# Reading a nanobody interface on a PF04359 family protein

The surface covered by this nanobody takes in part of the target's β-sheet, a neighbouring loop, the side of a helix and the tail of the chain. The target is a PF04359 family protein from Bacteriovoracales, possibly a single domain of it.

Target sequence: MASTEKLKELLDNEYDWPSYYLFKFVVHSDHVDTFKVIVEHDNFMERPSKNGKYVSLTFKKLMNSSEEVLLIYEKVSTVPGIISL

Starting nanobody (VHH): EVQLVESGGGLVQAGGSLGLSCSASGLSLRFLDRGWYRQAPGKQREFVARIDIKGFTDYADTVKGRFTISRDNAKNTVYLQMNSLKPEDTAVYYCSSIDEDFDEYWGQGTLVTVSS

Predicted complex (target, then binder):
């Protein structure tokens, strides 16, 4: 995907790896457990929406390269309706 | 208050192309997710495409490779470029959006007719 190469360039211009990267996502509440398994992380700031339909999940994770960041986005793309912030 | 307004619908021959746009009127909101759905007569509304605020996209299998979604945040507008149109693409196309408070917004729809 051509936009993947552009994102990689932006990440490499902004970060000196290894670095902590702040991930923020919104998922349907039904998919929170699946999301947590995919990202292999266990410390999340979670904020449910008022009606409970969505959950915002925020975490920092040590990344060794822009490629590792892109892999996280690719893995979580399998979660239906996921929103990347 | 906030209304989504679709435009660009019309009649087009099979194999042709058509561009849809959807603008938000009223108070400017920051939309986390924007998308297109469609509904053919007598059928359920179905997902077509979506794009989130970070620029990641998702497409229904039936439109992959033919349709492209994009957004212009400065104009608060989302676009759907439809190429290689088929009669099966005939439907009312609805714009949808989700704001920072997770409120959902829907447009009134624009009719796309693809003649054989």
């Amino acid at each position: 995907m051509a936009s993947t190469e552009k994102l990689k360039e932006l990440l490499d211009n902004e970060y000196d790896w290894p670095s902590y990267y702040l991930f923020k996502f919104v998922v349907h509440s039904d998919h929170v457990d699946t999301f947590k398994v995919i990202v292999e992380h266990d410390n999340f700031m979670e904020r449910p929406s008022k009606n409970g339909k969505y959950v915002s999940l925020t975490f920092k994770k040590l990344m060794n390269s822009s490629e590792e960041v892109l892999l996280i986005y690719e893995k979580v793309s399998t979660v239906p309706g996921i929103i990347s912030l | 208050e906030v209304q989504l307004v679709e435009s660009g619908g019309g009649l087009v021959q099979a194999g042709g192309s058509l561009g849809l746009s959807c603008s938000a009127s009223g108070l400017s909101l920051r939309f986390l997710d924007r998308g297109w759905y469609r509904q053919a007569p007598g059928k359920q509304r179905e997902f077509v495409a979506r794009i989130d605020i970070k620029g990641f996209t998702d497409y229904a299998d039936t439109v992959k490779g033919r349709f492209t979604i994009s957004r212009d945040n400065a104009k608060n507008t989302v676009y759907l470029q439809m190429n290689s149109l088929k009669p099966e693409d005939t439907a009312v196309y609805y714009c949808s959006s989700i704001d920072e408070d997770f409120d959902e917004y829907w447009g009134q729809g624009t009719l796309v007719t693809v003649s054989s």

Every structure and binding outcome here is a computed estimate, presumably a reasonable one, and none has been measured. Residues are numbered sequentially along each chain, without an antibody numbering scheme.

At the start, the binder's first two recognition loops, CDR1 and CDR2, lie against the target's tail, from Gly81 to Leu85, and CDR2 also reaches the target's helical Tyr73. CDR3 covers target Val26 and Tyr54 in the sheet, along with Ser49 and Lys53 in the loop. Each round edits the best design so far, called the incumbent, and is judged against it.

## The helix, the sheet and the adjoining loop

Round 1. What happens with proline in place of Phe56 in the binder's CDR2?

Prediction: Binding is expected to diminish greatly, and the starting design remains the incumbent. Phe56 rests against target Tyr73 and Ser84, whereas the proline variant cannot be placed reliably on the target. Proline removes the aromatic ring and constrains the backbone, and either change could be responsible.

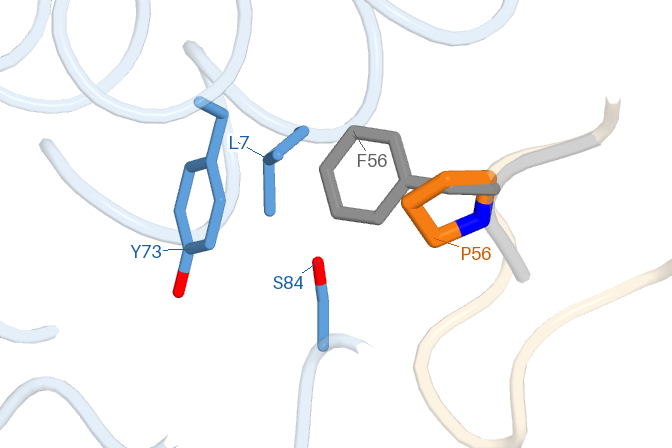
Proline (new, orange) in place of binder Phe56 (old, gray), laid onto the earlier pose, with target Leu7, Tyr73 and Ser84 in blue. Only one of the repeated predictions is pictured each time, with dashes for its possible hydrogen bonds; the description keeps to bonds found in a majority of the models.

Round 2. How does the binder fare with alanine in place of Glu104 in CDR3?

Prediction: This is a large predicted loss, and the edit is dropped. Glu104 forms a salt bridge with target Lys53 and a hydrogen bond with target Tyr54. Alanine's methyl group can make neither, which may be why no dependable bound arrangement emerges.

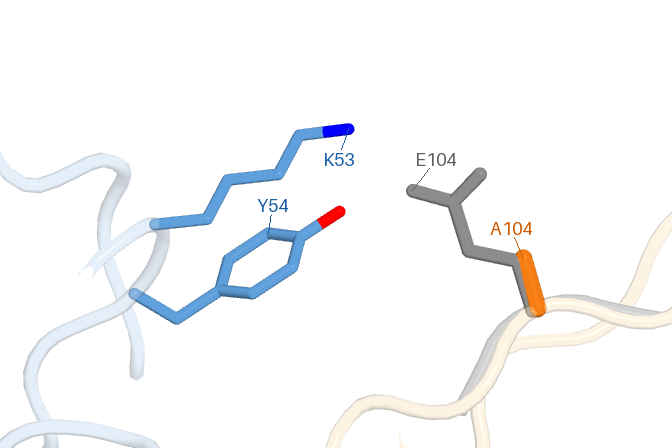
Alanine in place of binder Glu104, laid onto the earlier pose, with target Lys53 and Tyr54.

Round 3. What does leucine in place of Phe102 do in the binder's CDR3?

Prediction: It is predicted to boost binding, and the variant becomes the incumbent. Leucine touches the same target residues as phenylalanine: Val26, Ser49 and Tyr54. The contacts alone therefore do not explain the gain, though a smaller, nonaromatic side chain may settle more easily against the sheet.

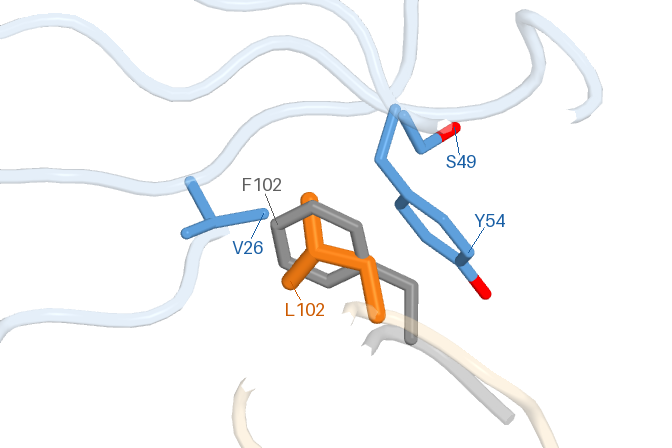
Leucine in place of binder Phe102, with target Val26, Ser49 and Tyr54.

## CDR2 between the tail and the helix

Round 4. What follows from leucine in place of the binder's Lys54?

Prediction: The variant is a far poorer predicted binder, so lysine stays. Lys54 lies along target Tyr73, Ser84 and Leu85 and hydrogen-bonds to the backbone of Leu85. With leucine, the binder's placement becomes uncertain. Leucine offers a greasy surface but no side-chain donor, so the polar tip of lysine probably matters.

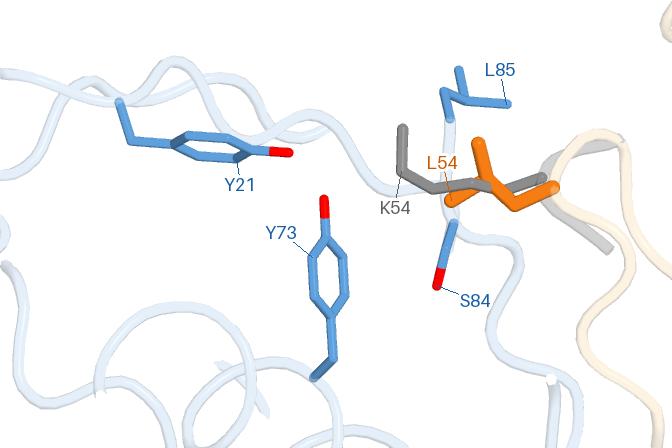
Leucine in place of binder Lys54, laid onto the earlier pose, with target Tyr21, Tyr73, Ser84 and Leu85.

Round 5. What about tyrosine in place of the binder's Phe56?

Prediction: It is expected to hurt badly, and the incumbent stands. Phenylalanine's packing against target Tyr73 and Ser84 gives way to a poorly defined complex. Tyrosine adds only a hydroxyl, which suggests that the site lacks either room or a hydrogen-bonding partner for that group.

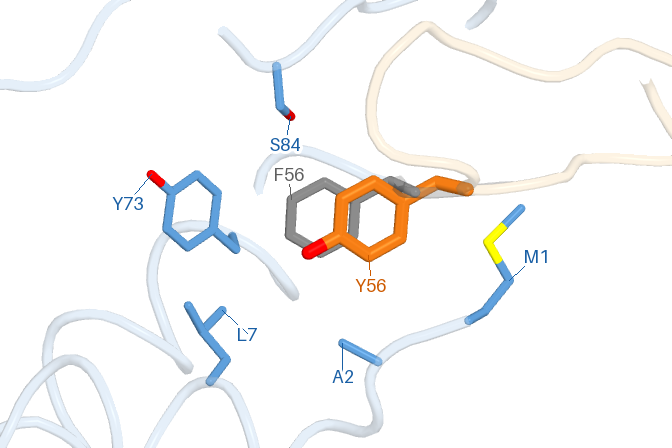
Tyrosine in place of binder Phe56, with target Met1, Ala2, Leu7, Tyr73 and Ser84.

Round 6. How does valine in place of the binder's Phe56 compare?

Prediction: Valine is predicted to be strongly deleterious and is set aside. No trustworthy docking is found. Although hydrophobic, valine may be too short to reach target Tyr73 and Ser84 as the ring does. Together with proline and tyrosine, it points to a site that is particular about both shape and polarity.

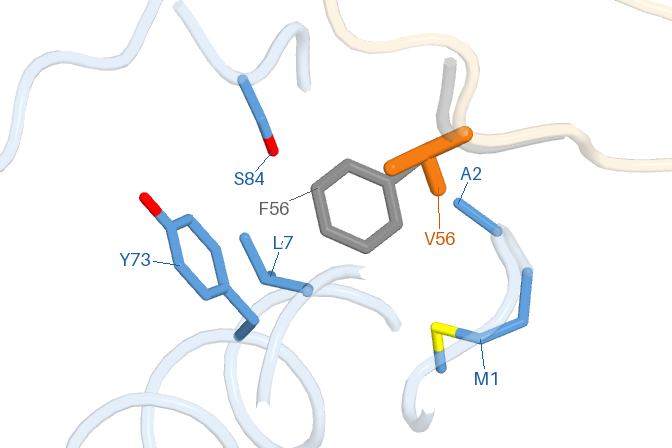
Valine in place of binder Phe56, laid onto the earlier pose, with target Met1, Ala2, Leu7, Tyr73 and Ser84.

## From the tail across the sheet

Round 7. What comes of pairing isoleucine in place of Leu32, in the binder's CDR1, with aspartate in place of Glu104, in CDR3?

Prediction: The pair brings a predicted gain, and both edits join Leu102 in the incumbent. Going into this round, Leu32 touches target Leu85, while Ile32 touches target Ile83 as well. The shorter Asp104 no longer packs against target Lys53 but keeps the salt bridge to it, along with the hydrogen bond and packing to target Tyr54. Because the edits arrive together, neither can be credited alone.

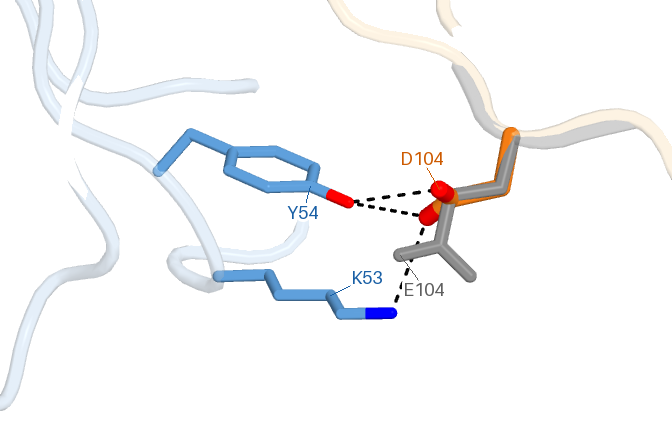
Aspartate in place of binder Glu104, with target Lys53 and Tyr54.

Round 8. In this incumbent, what is the effect of leucine in place of Lys54?

Prediction: Binding is again predicted to diminish sharply, and lysine is retained. Lys54 still meets target Tyr73, Ser84 and Leu85, with its hydrogen bond to the Leu85 backbone, and the leucine variant again has no clear position on the target. The edits elsewhere apparently cannot make up for what lysine provides.

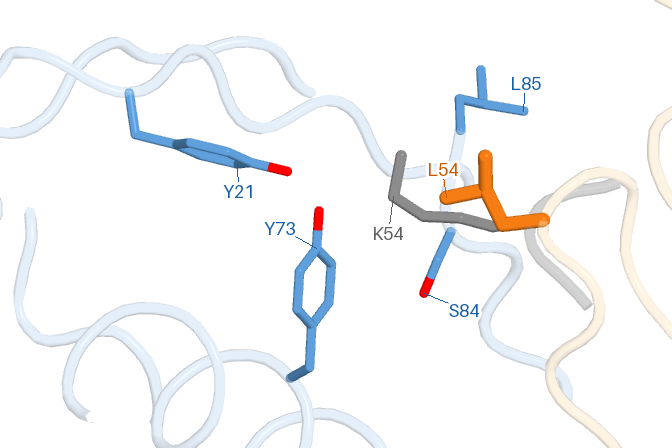
Leucine in place of binder Lys54, overlaid on the earlier pose, beside target Tyr21, Tyr73, Ser84 and Leu85.

Round 9. What does methionine in place of Leu102 bring to the binder's CDR3?

Prediction: This is a better predicted binder and becomes the incumbent. Met102 keeps the contacts with target Val26, Ser49 and Tyr54 and adds target Ser56 in the sheet. Binder Ile32 also gains contact with target Val26. A long, flexible, unbranched side chain plausibly follows this surface better than leucine's fork or phenylalanine's rigid ring.

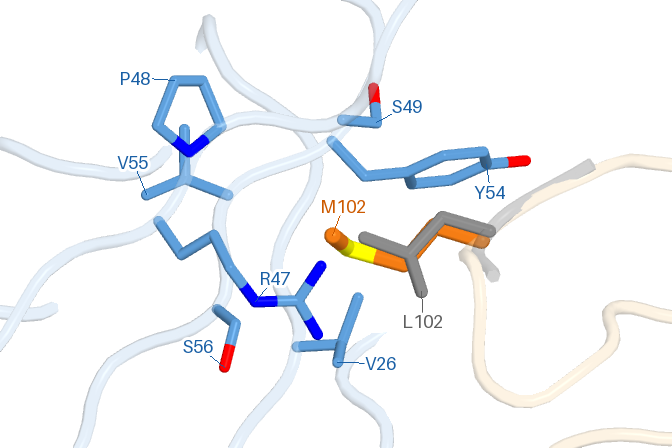
Methionine in place of binder Leu102, with target Val26, Arg47, Pro48, Ser49, Tyr54, Val55 and Ser56.

## Around the target's Lys53 and Ile82

Round 10. What happens with glutamate in place of the binder's Asp104, restoring the original residue?

Prediction: The edit is predicted to be about neutral, and the incumbent keeps aspartate. Both acids form the salt bridge to target Lys53 and the hydrogen bond to target Tyr54, and glutamate's extra packing against that lysine brings no evident benefit. This hints that Ile32 contributed the gain in round 7, although the binder has changed since then and that edit is never tested alone.

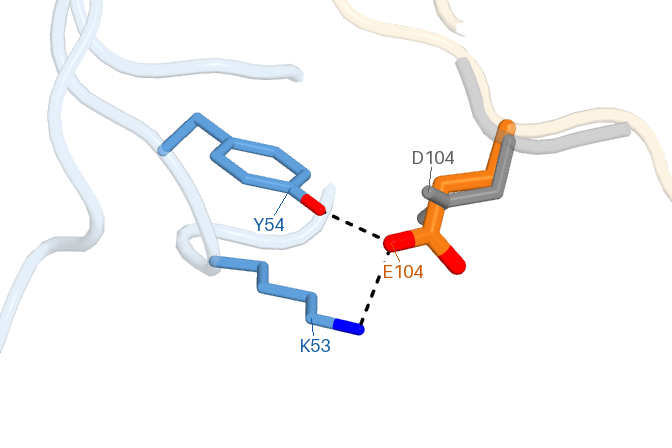
Glutamate in place of binder Asp104, with target Lys53 and Tyr54.

Round 11. How does the binder respond to proline in place of Phe56 together with tyrosine in place of Asp104?

Prediction: The predicted loss is large, and neither edit is kept. In the incumbent, Phe56 nestles among target Met1, Leu7, Tyr73 and Ser84, while Asp104 engages target Lys53 and Tyr54. The variant yields no reliable complex. Proline was very damaging by itself in round 1, so tyrosine's share cannot be read from this pair.

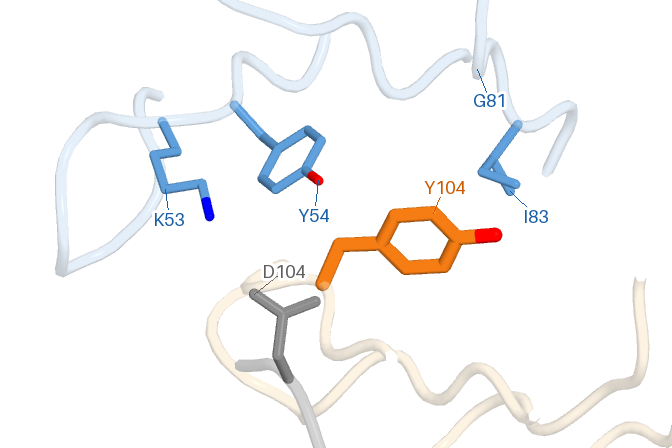
Tyrosine in place of binder Asp104, with target Lys53, Tyr54, Gly81 and Ile83.

Round 12. What is the effect of asparagine in place of the binder's Asp104?

Prediction: It is expected to hurt severely, so aspartate stays. Asparagine only grazes target Lys53 and Tyr54, where aspartate makes a salt bridge and a hydrogen bond. The two side chains are nearly the same size and shape, which makes this the clearest sign that the negative charge matters.

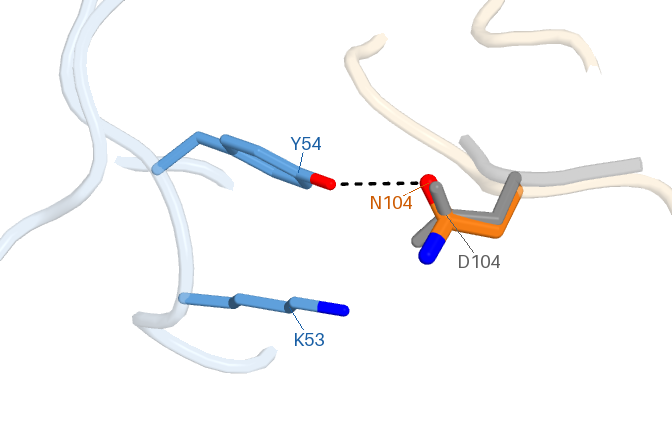
Asparagine in place of binder Asp104, with target Lys53 and Tyr54.

Round 13. What does glutamate in place of Arg50 do in the binder's CDR2?

Prediction: It makes a much poorer predicted binder and is discarded. Arg50 leans on target Gly81 and hydrogen-bonds to the backbone of target Ile82, while the glutamate variant finds no convincing fit. Arginine can donate hydrogen bonds to a backbone carbonyl and a carboxylate cannot, which may account for the difference.

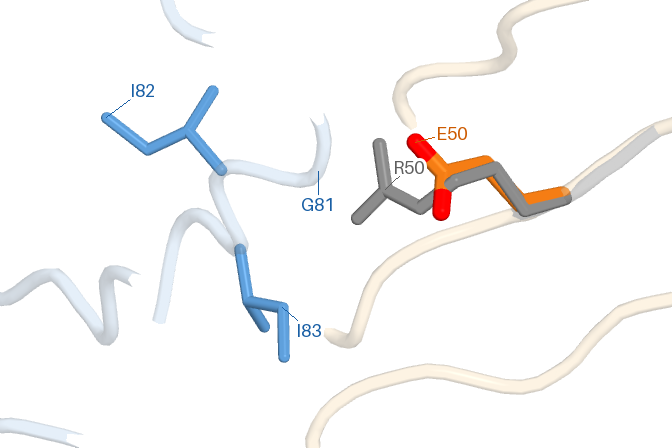
Glutamate in place of binder Arg50, laid onto the earlier pose, with target Gly81, Ile82 and Ile83.

Round 14. What results from glutamate in place of Asp33, in the binder's CDR1, combined with arginine in place of Asp104?

Prediction: The combination is predicted to be highly deleterious, and the incumbent is unchanged. Asp33 sits against target Ile83 and Asp104 pairs with target Lys53, but the variant's position is too uncertain to assign contacts. Arginine could repel that lysine, and the longer glutamate could crowd the target's tail. The two effects cannot be separated.

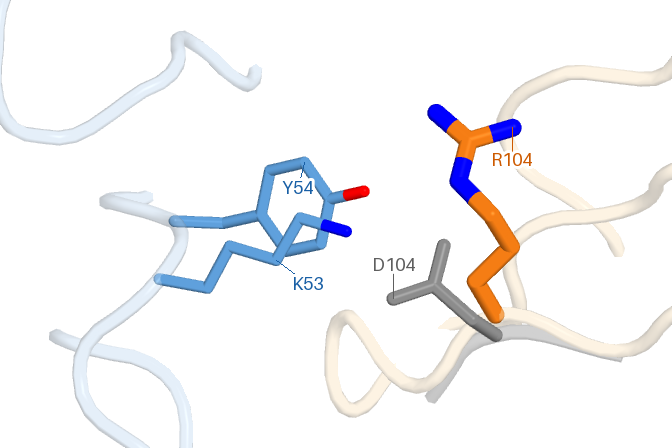
Arginine in place of binder Asp104, laid onto the earlier pose, with target Lys53 and Tyr54.

Round 15. How does leucine in place of the binder's Asp104 fare?

Prediction: It is predicted to diminish binding and is not carried forward. Leucine gives up the bonds to target Lys53 and Tyr54 and makes no consistent contact of its own, in keeping with a preference for an acid here. The contacts do not explain why this loss is milder than the one with asparagine.

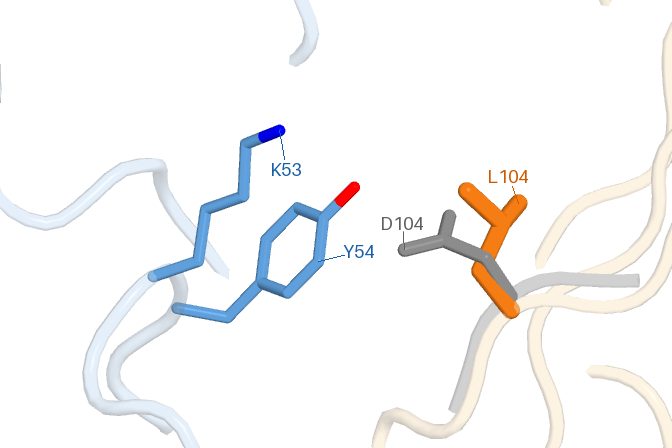
Leucine in place of binder Asp104, with target Lys53 and Tyr54.

Round 16. What happens with phenylalanine in place of the binder's Arg50?

Prediction: A large predicted loss follows, and arginine stays. The binder adopts a different pose, in which Phe50 touches target Lys53 and arginine's contacts with target Gly81 and Ile82 are gone. Like glutamate, phenylalanine has no side-chain donor, so the hydrogen bond to the target's backbone may help set the binder's orientation.

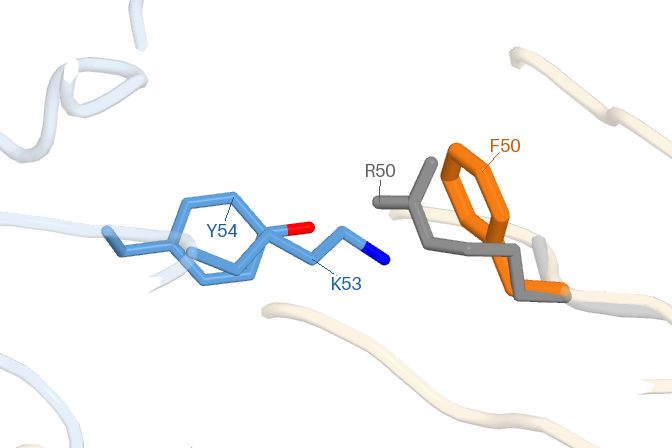
Phenylalanine in place of binder Arg50, with the old binder laid onto the new pose, beside target Lys53 and Tyr54.

## The whole interface

The best design overall is the one from round 9, with isoleucine in place of Leu32, methionine in place of Phe102 and aspartate in place of Glu104. It is a far better predicted binder than the starting nanobody, and its interface is modelled with confidence.

Final nanobody: EVQLVESGGGLVQAGGSLGLSCSASGLSLRFIDRGWYRQAPGKQREFVARIDIKGFTDYADTVKGRFTISRDNAKNTVYLQMNSLKPEDTAVYYCSSIDEDMDDYWGQGTLVTVSS

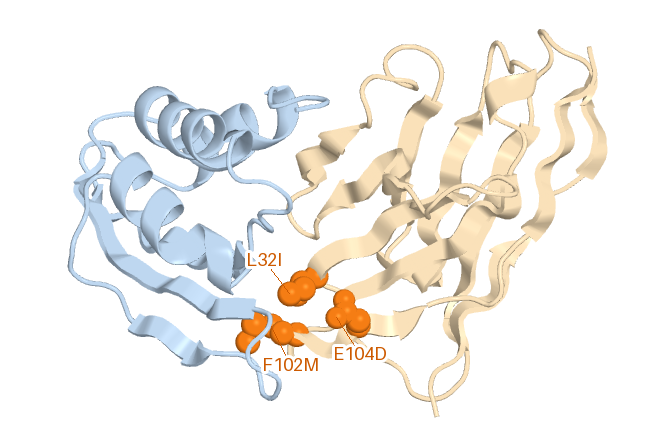
The whole final complex, with the target in pale blue, the binder in pale orange and the side chains that differ from the start as orange spheres.

Along the target's tail and helices, the predictions favor keeping the binder's Arg50 and Lys54, whose long, positively charged side chains can hydrogen-bond to the target's backbone, and the plain aromatic ring of Phe56. Binder Asp33, Asp52 and Ile53 also meet the tail, and Ile98 meets the sheet, but no round isolates their preferences.

Over the sheet, the predictions favor a flexible hydrophobic side chain at binder position 102, with methionine ahead of leucine and leucine ahead of phenylalanine. Isoleucine appears to suit binder position 32, though the evidence comes from a paired edit. Binder position 104 calls for an acid, either aspartate or glutamate, facing target Lys53 and Tyr54.

The binder changes to avoid, on these predictions, are removing the negative charge at 104, removing the hydrogen-bond donors at 50 or 54, and replacing Phe56, even with a residue as similar as tyrosine.